# Side-chain swaps in a nanobody against methylated-DNA--protein-cysteine methyltransferase

The target is methylated-DNA--protein-cysteine methyltransferase: MNTQTEFSQEVLKLIKSIPRGKVITYGDIARLAGHPHGARGVGWLLHSCTKSHNLPWQRVLKSRGALSFPANSHHYLLQKELLEKEDIIIINGHVDLKKYSWDGEP

The starting nanobody, numbered sequentially along its chain, is: QLQLVESGGGLVQAGGSMRLSCAASGTSSPGGMGWHRQAPGKQRELVARIFADVAIYDDSVKGRFTISRDNTKNTVYLQMNSLKVEDTAVYYCAAILKSNLAKEYWGQGTQVTVSS

Here is the predicted structure of the unmutated complex.
């Protein structure tokens, strides 16, 4: 179906473009790609495509800036480490979206 | 807080070209700007959006339409080439705020009519 292929291509373009030190939520990516209810689809694409496309998956967060995995799980700790290497501060499992959210500027 | 003014619509022959412009003004800063269209009896659909340097297009216009942005004027352009009768619609400018990507503002729309 053309809509599924189009959504996947646009989401991948957006994710590849997230600058170092900036973050965005699954919902905002879906909205930017023209599918405001497609946050689950963004999650599925990250799961399916990160390795093959070398995606900056750590920069995509849950609502209100929450890290994407259960606290202290392996992937949570990896996401936290990668974001901290980008000089992003994480407090109680959350990133301050007012400070770190990608707003379209480099 | 943000006002959008579209211009450039009108009547054009199939195979022809047209350029739409949309200027944003107000106290808020747009993060993303783009175009949607609504043909008679159909739902409004995204045509193109530019956010940062990432341009996103509907499949039906890829290769024919180009979106560009002049940040010094807070203006977005839609260059429409190889126009088809199916492109006939009201074209709406839309802007997404820098401060809240879920907040969207809309222009009043400009009619584009492609005759065969």
């Amino acid at each position: 179906m053309n809509t599924q292929t189009e959504f996947s291509q646009e989401v991948l373009k957006l994710i590849k473009s997230i600058p170092r030190g900036k973050v965005i939520t699954y919902g905002d990516i879906a909205r930017l790609a023209g599918h405001p209810h497609g946050a689950r689809g963004v999650g599925w694409l990250l799961h399916s495509c990160t390795k093959s496309h070398n995606l900056p998956w750590q920069r995509v967060l849950k609502s209100r800036g929450a890290l994407s995995f259960p606290a202290n799980s392996h992937h949570y700790l990896l996401q936290k480490e990668l974001l901290e290497k980008e000089d992003i501060i994480i407090i109680n499992g959350h990133v301050d979206l007012k400070k770190y959210s990608w707003d379209g500027e480099p | 807080q943000l006002q959008l003014v579209e211009s450039g619509g009108g009547l054009v022959q199939a195979g022809g070209s047209m350029r739409l412009s949309c200027a944003a003004s107000g106290t808020s800063s747009p993060g993303g700007m783009g175009w949607h269209r609504q043909a008679p009896g159909k739902q409004r659909e995204l045509v193109a959006r530019i956010f940062a340097d990432v341009a996103i297009y509907d499949d039906s216009v890829k290769g024919r339409f180009t979106i560009s942005r002049d940040n010094t004027k807070n203006t977005v352009y839609l260059q429409m080439n190889s126009l088809k009768v199916e492109d006939t619609a009201v074209y709406y400018c839309a802007a997404i705020l820098k401060s809240n990507l879920a907040k969207e503002y809309w222009g009043q729309g400009t009619q584009v009519t492609v005759s065969s």

Every structure and effect on binding here is computed from a prediction of the interface, not measured.

## Gly31 to Ala, Arg49 to Gly and Tyr57 to His

The starting design serves as the baseline. Its Arg49 hydrogen-bonds to the target backbone at Arg31 and Leu32, while Gly31 grazes target Asp103, and Tyr57 grazes Glu6 and Glu10. Adding these three swaps should make binding weaker.

The mutant cannot be placed reliably. Glycine has no side chain to replace arginine's hydrogen bonds, a plausible cause, although the other swaps may contribute.

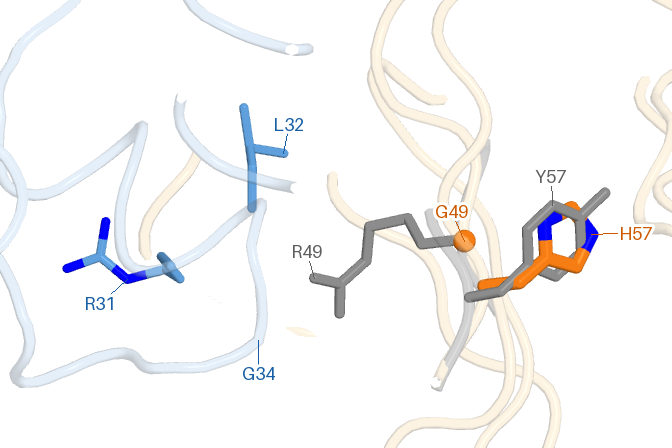
Arg49 to Gly and Tyr57 to His are overlaid on the baseline pose near target Arg31, Leu32 and Gly34, with old side chains gray, new ones orange and target residues blue. In every panel, a dashed line is a polar contact in that particular model; some don't hold up in repeat predictions, and the text doesn't count them.

## Gly31 to Arg, Ile56 to Lys and Lys98 to Arg

Binder Gly31 lies beside target Asp103, Ile56 rests against target Glu10 and Leu14, and Lys98 touches Asp103 and forms a salt bridge with target Glu105. In silico, the swaps should lower affinity.

No dependable complex emerges. A charge beside nonpolar Leu14 could be costly, but the three effects cannot be separated.

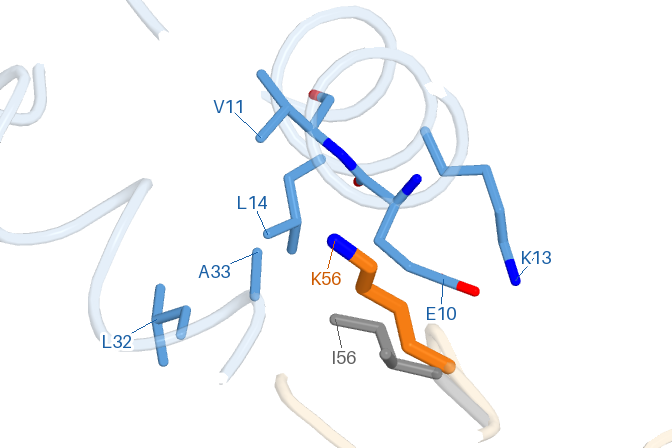
Ile56 to Lys is overlaid on the baseline pose near target Glu10, Leu14 and Ala33.

## Ala102 to Asn

Ala102, in the binder's CDR3 loop, sets its methyl group against target Arg31. Asparagine is predicted to make the nanobody bind worse.

The mutant's position is uncertain. Its neutral amide may shed water without finding a good partner, though no contact confirms this.

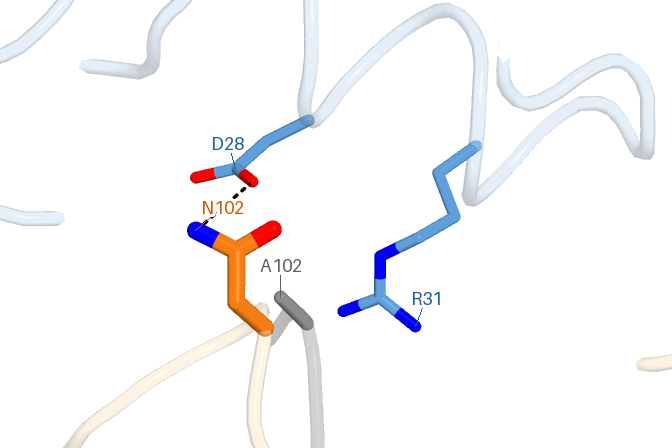
Ala102 to Asn is shown with target Asp28 and Arg31.

## Leu101 to Val

Binder Leu101 leans on target Ile24 and Asp28. Judged against the baseline, the valine mutant's predicted hold is looser.

Its contacts are unresolved. Valine remains hydrophobic but has one carbon fewer, so it may fill this patch less completely.

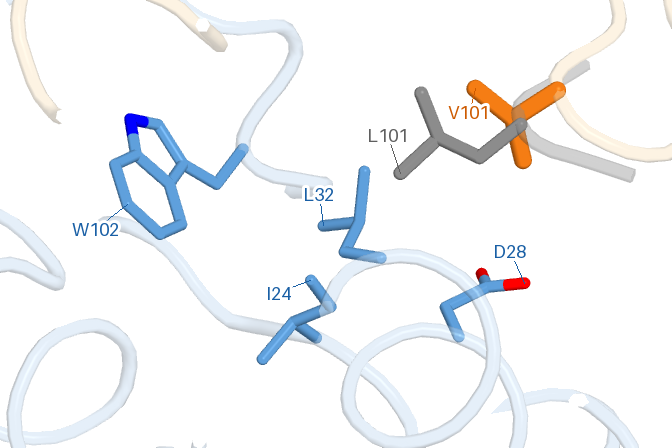
Leu101 to Val is overlaid on the baseline pose near target Ile24, Asp28, Leu32 and Trp102.

## Ala55 to Ile and Ala102 to Val

The backbone of binder Ala55 hydrogen-bonds to target Lys13, and Ala102 meets target Arg31. Adding both swaps should weaken binding.

The prediction settles on no clear arrangement. Both new side chains branch close to the backbone and might strain their loops, but neither is tested alone.

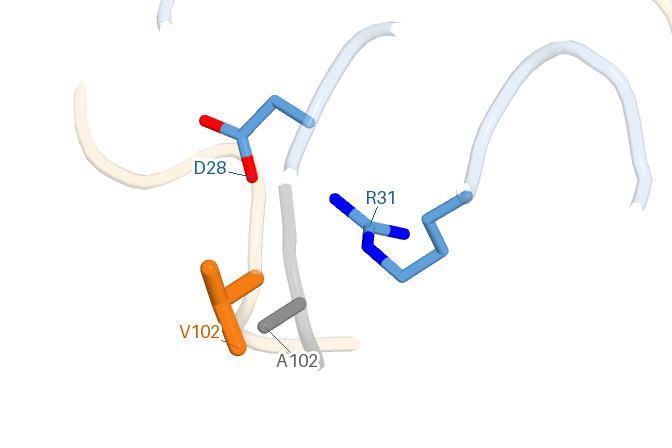
Ala102 to Val is shown with target Asp28 and Arg31.

## Leu101 to Ile

Binder Leu101, against target Ile24 and Asp28, now becomes its isomer. In silico, this should raise affinity, and the mutant becomes the baseline.

Ile101 keeps both contacts, reaches target Asp103 and makes a backbone hydrogen bond to target Arg31. Elsewhere, binder Leu46 meets target Gly34 and binder Ile56 meets target Ala33, although binder Arg49 draws near the like-charged Arg31. Since valine has the same early branch, the benefit probably requires that shape together with leucine's bulk.

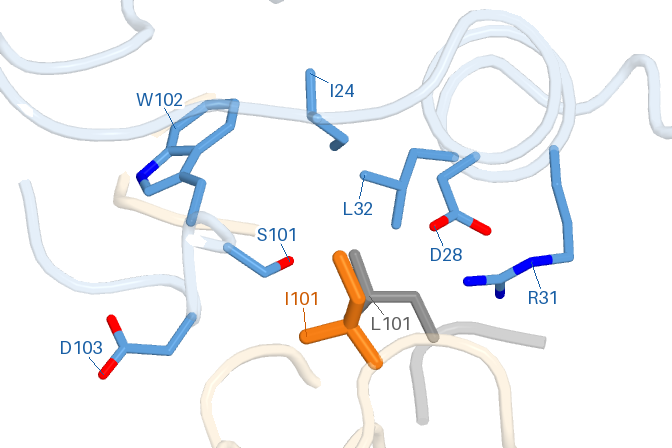
Leu101 to Ile is shown with target Ile24, Asp28, Arg31 and Asp103.

## Ala102 to Arg

In this baseline, binder Ala102 only brushes target Asp28 and Arg31. Arginine is predicted to make the nanobody bind better, and it is carried forward.

Arg102 lies against Asp28 and forms a salt bridge with it, while the close approach of binder Arg49 to target Arg31 disappears. Arginine's reach and positive charge likely supply what asparagine could not.

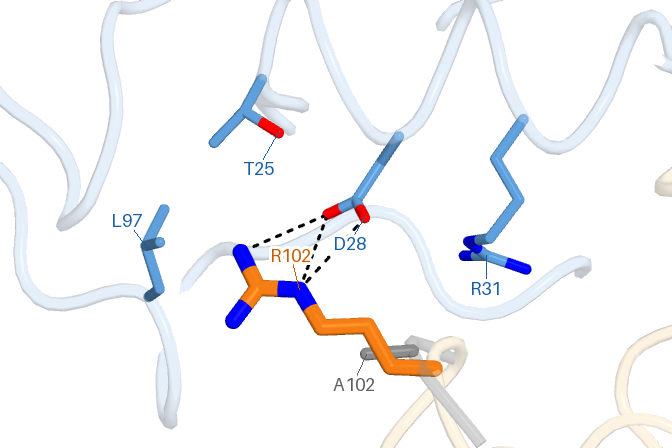
Ala102 to Arg is shown with target Thr25, Asp28 and Arg31.

## Gly31 to Tyr and Ile56 to Asp

Binder Gly31 skims target Asp103 and Gly104, while Ile56 covers target Glu10, Leu14 and Ala33. Against the baseline, this mutant's computed hold is far looser.

There is no trustworthy structure to inspect. Aspartate would remove nonpolar surface and face a like charge in Glu10, and tyrosine might crowd CDR1. Either could be responsible.

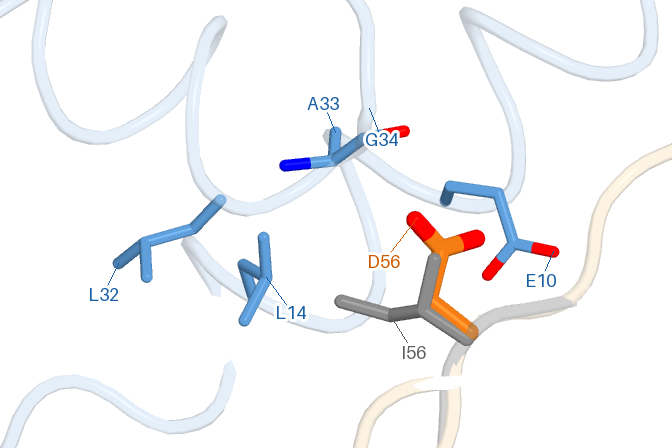
Ile56 to Asp is overlaid on the baseline pose near target Glu10, Leu14 and Ala33.

## Phe51 to Ile and Lys103 to Arg

Binder Phe51 spans target Leu32, Trp102, Asp103 and Gly104, whereas Lys103 has no consistent partner. Adding the pair should make binding tighter, and both enter the baseline.

Ile51 retains only Leu32 and Gly104, and Arg103 finds no lasting contact. Binder Ile101 gains target Leu32 and Trp102, Ala52 trades target Gly104 for Pro106, and Ala55 loses its bond to target Lys13. A smaller residue at 51 may let Ile101 settle closer, but neither swap can take sole credit.

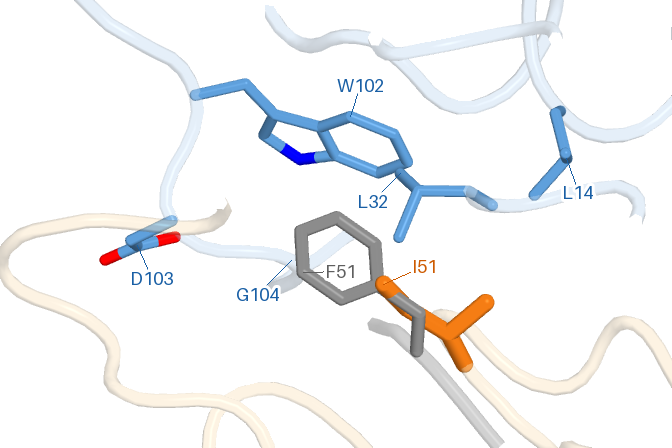
Phe51 to Ile is shown with target Leu32, Trp102, Asp103 and Gly104.

## Ala55 to Thr

Binder Ala55 now makes only glancing contact with target Glu10. In silico, threonine should leave affinity about the same, so alanine stays.

Thr55 touches Glu10 just as lightly, suggesting that its added hydroxyl and methyl groups have little to do here.

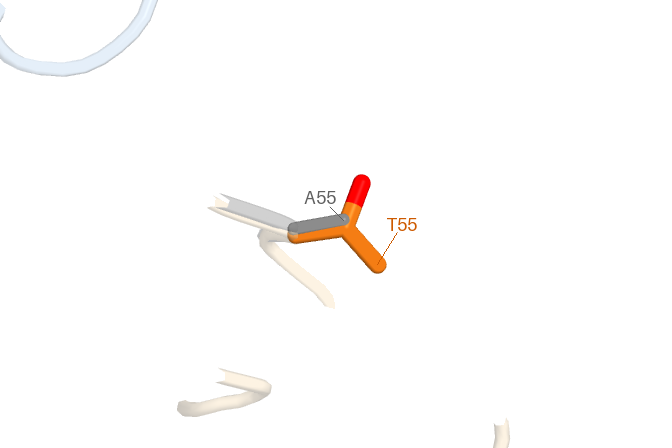
Ala55 to Thr is shown with no target residue near enough to draw.

## Ala52 to Ile, Ala55 to Ser and Ile56 to Tyr

In CDR2, Ala52 nestles against target Trp102 and Pro106, Ala55 grazes target Glu10, and Ile56 contacts target Glu10, Leu14 and Ala33. Together the swaps are predicted to make the nanobody bind far worse.

No convincing placement results. Larger residues at 52 and 56 may overfill the space, although no single swap is isolated.

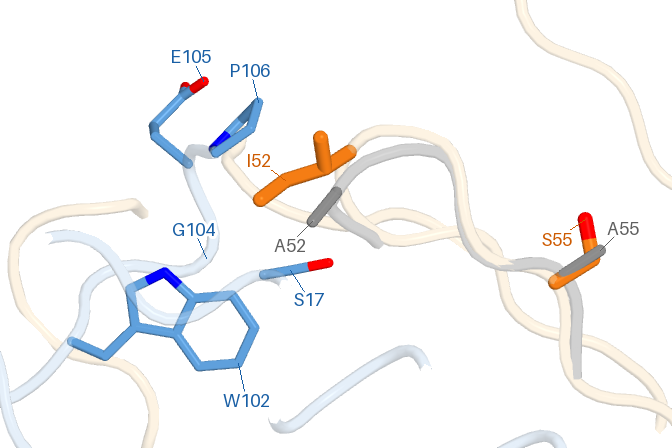
Ala52 to Ile and Ala55 to Ser are overlaid on the baseline pose near target Ser17, Trp102 and Pro106.

## Ala52 to Gly

This swap removes the binder methyl group that touches target Trp102 and Pro106. Compared with the baseline, the mutant's modelled hold is looser.

Gly52 makes a backbone-to-backbone hydrogen bond with target Gly104, and binder Ala55 regains its bond to target Lys13. Binder Ile51 picks up Trp102, but Ile101 loses both that residue and target Leu32. The lost packing, perhaps with added flexibility, appears to outweigh the new bonds.

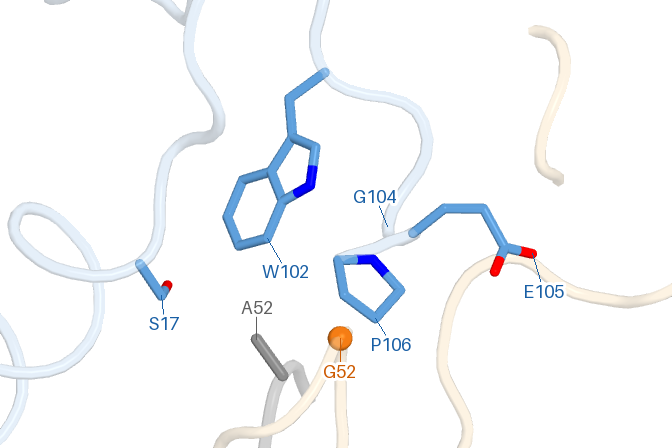
Ala52 to Gly is shown with target Trp102, Gly104 and Pro106.

## Ile51 to Asn and Ile101 to Asn

Both binder isoleucines press on target Leu32, with Ile51 also touching target Gly104 and Ile101 touching target Trp102. Adding the two asparagines should make binding much weaker.

The bound arrangement is undetermined. Polar amides probably suit this hydrophobic patch poorly, though each one's share is unknown.

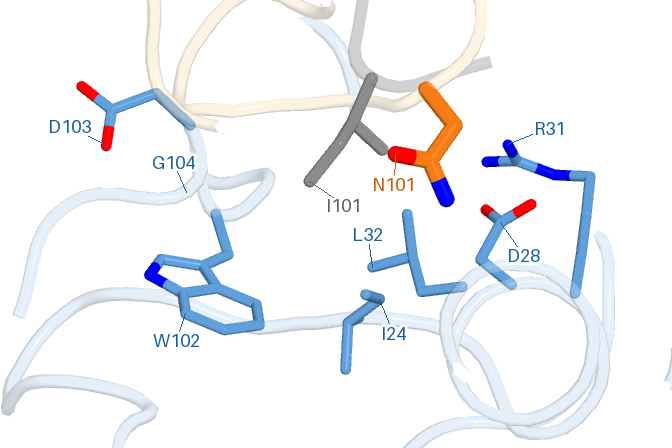
Ile101 to Asn is overlaid on the baseline pose near target Arg31, Leu32 and Trp102.

## Gly31 to Ser and Ile51 to Phe

Binder Gly31 borders target Asp103 and Gly104, and Ile51 sits on target Leu32 and Gly104. In silico, these swaps should lower affinity sharply.

The nanobody shifts on the target, leaving neither new residue a stable contact. Binder Arg49 and Ile101 lose their packing with Leu32, and Ala52 leaves target Pro106. Because earlier baselines accommodate Phe51, suspicion falls on Ser31 or on the combination.

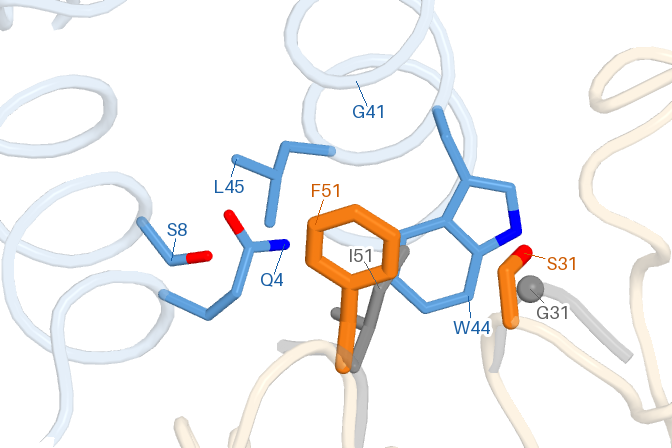
Ile51 to Phe and Gly31 to Ser are shown near target Gln4, Ser8, Trp44 and Leu45, with the old binder overlaid on the new pose.

## Lys98 to His and Ile101 to Val

Binder Lys98 touches target Asp103 and pairs with target Glu105. Ile101 contacts target Leu32 and Trp102 and bonds through its backbone to target Arg31. The swaps are expected to make the nanobody bind far worse.

The mutant has no reliable pose. Histidine, shorter and mostly neutral, would likely forfeit the salt bridge, while valine has already fared poorly alone in the starting design.

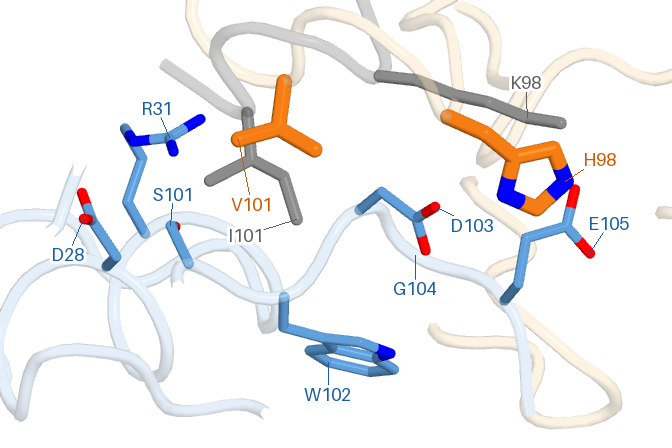
Ile101 to Val and Lys98 to His are overlaid on the baseline pose near target Arg31, Trp102, Asp103 and Glu105.

## Ile51 to Phe, Ala55 to Thr and Leu97 to Pro

Binder Ile51 touches target Leu32 and Gly104, Ala55 brushes target Glu10, and Leu97 has no regular target contact. Judged against the baseline, the mutant's predicted hold is firmer, and all three swaps are kept.

Phe51 again extends to target Trp102 and Asp103, and the Thr55 backbone bonds to target Lys13. Binder Ala52, Asp53 and Asp59 gain contact with target Gly104, Pro106 and Glu6, respectively. In exchange, binder Ile101 releases Leu32 and Trp102, and Lys62 loses a salt bridge to Glu6. Proline may help by stiffening CDR3, but no mutant tests it alone.

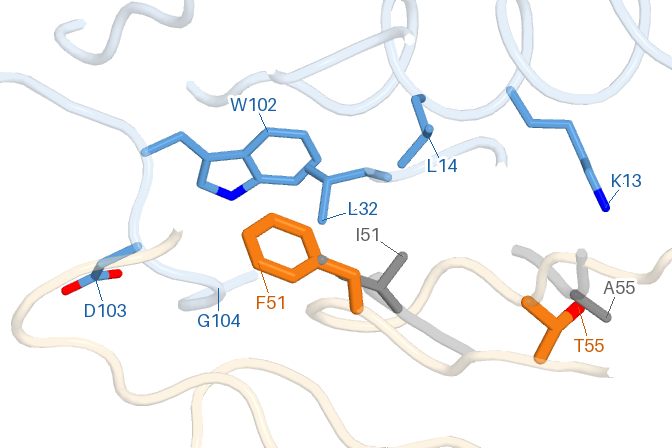
Ile51 to Phe and Ala55 to Thr are shown with target Lys13, Leu32, Trp102 and Gly104.

## Thr55 to Ala and Lys98 to Tyr

Binder Thr55 bonds through its backbone to target Lys13, while Lys98 lies along target Asp103 and pairs with Glu105. Adding these swaps should weaken binding greatly.

The new contacts cannot be assigned. Alanine and threonine are about equivalent in an earlier baseline, so losing the positive charge at 98 is the likelier cause.

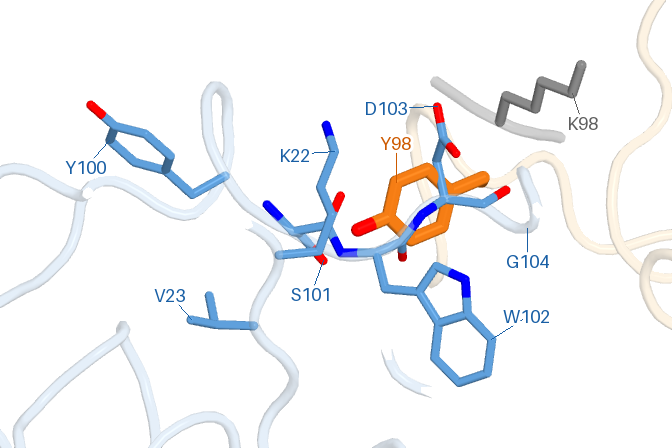
Lys98 to Tyr is overlaid on the baseline pose near target Ser101, Trp102 and Asp103.

## Arg49 to Leu

Binder Arg49 hydrogen-bonds to the backbone of target Arg31 and Leu32 and also rests against Leu32. In silico, leucine should lower affinity substantially.

No credible complex is obtained. Leucine offers nonpolar surface but no side-chain donors, which suggests that arginine's hydrogen bonds are an important anchor.

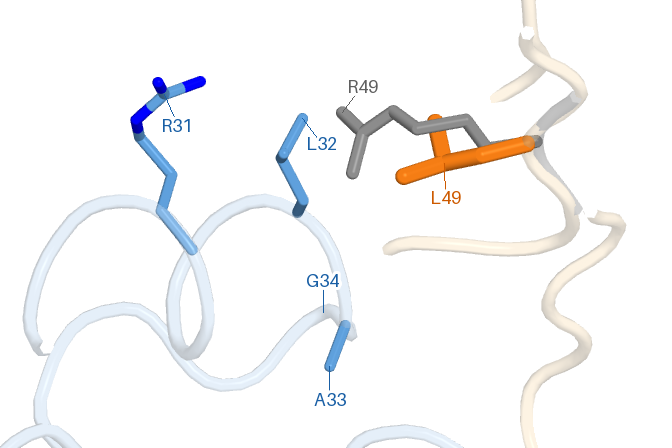
Arg49 to Leu is overlaid on the baseline pose near target Arg31, Leu32, Ala33 and Gly34.

## The final design and what the target wants

The best design of the series carries Ala55 to Thr, Leu97 to Pro, Leu101 to Ile, Ala102 to Arg and Lys103 to Arg. Its interface is confidently modelled, and it is predicted to bind far better than the start.

Its sequence is: QLQLVESGGGLVQAGGSMRLSCAASGTSSPGGMGWHRQAPGKQRELVARIFADVTIYDDSVKGRFTISRDNTKNTVYLQMNSLKVEDTAVYYCAAIPKSNIRREYWGQGTQVTVSS

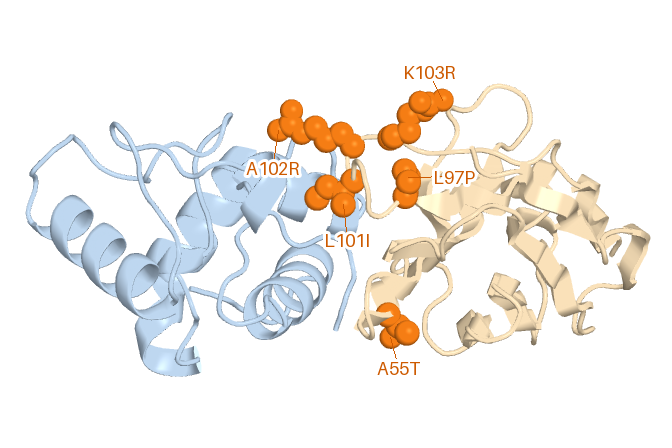
The whole final complex shows the target in pale blue and the binder in pale orange, with side chains that differ from the start as orange spheres.

The predictions favor a hydrophobic center built from CDR2 and CDR3. Binder position 51 takes phenylalanine or isoleucine against target Leu32, depending on the accompanying swaps. Alanine suits position 52 beside target Trp102, and Ile56 covers target Leu14 and Ala33. At position 101, isoleucine ranks above leucine, and leucine above valine.

Around this center, the predictions favor long, positive side chains with specific partners. Binder Arg49 bonds to the target backbone at Arg31 and Leu32, Lys98 pairs with target Glu105, and Arg102 pairs with target Asp28. Binder Lys62 meets target Gln9 and Glu10, although its importance is untested.

Single swaps argue against leucine at 49, glycine at 52, valine at 101 and asparagine at 102. Combined swaps caution, less certainly, against polar residues in the hydrophobic center, extra bulk at 52 or 56, and replacing binder Gly31 or Lys98.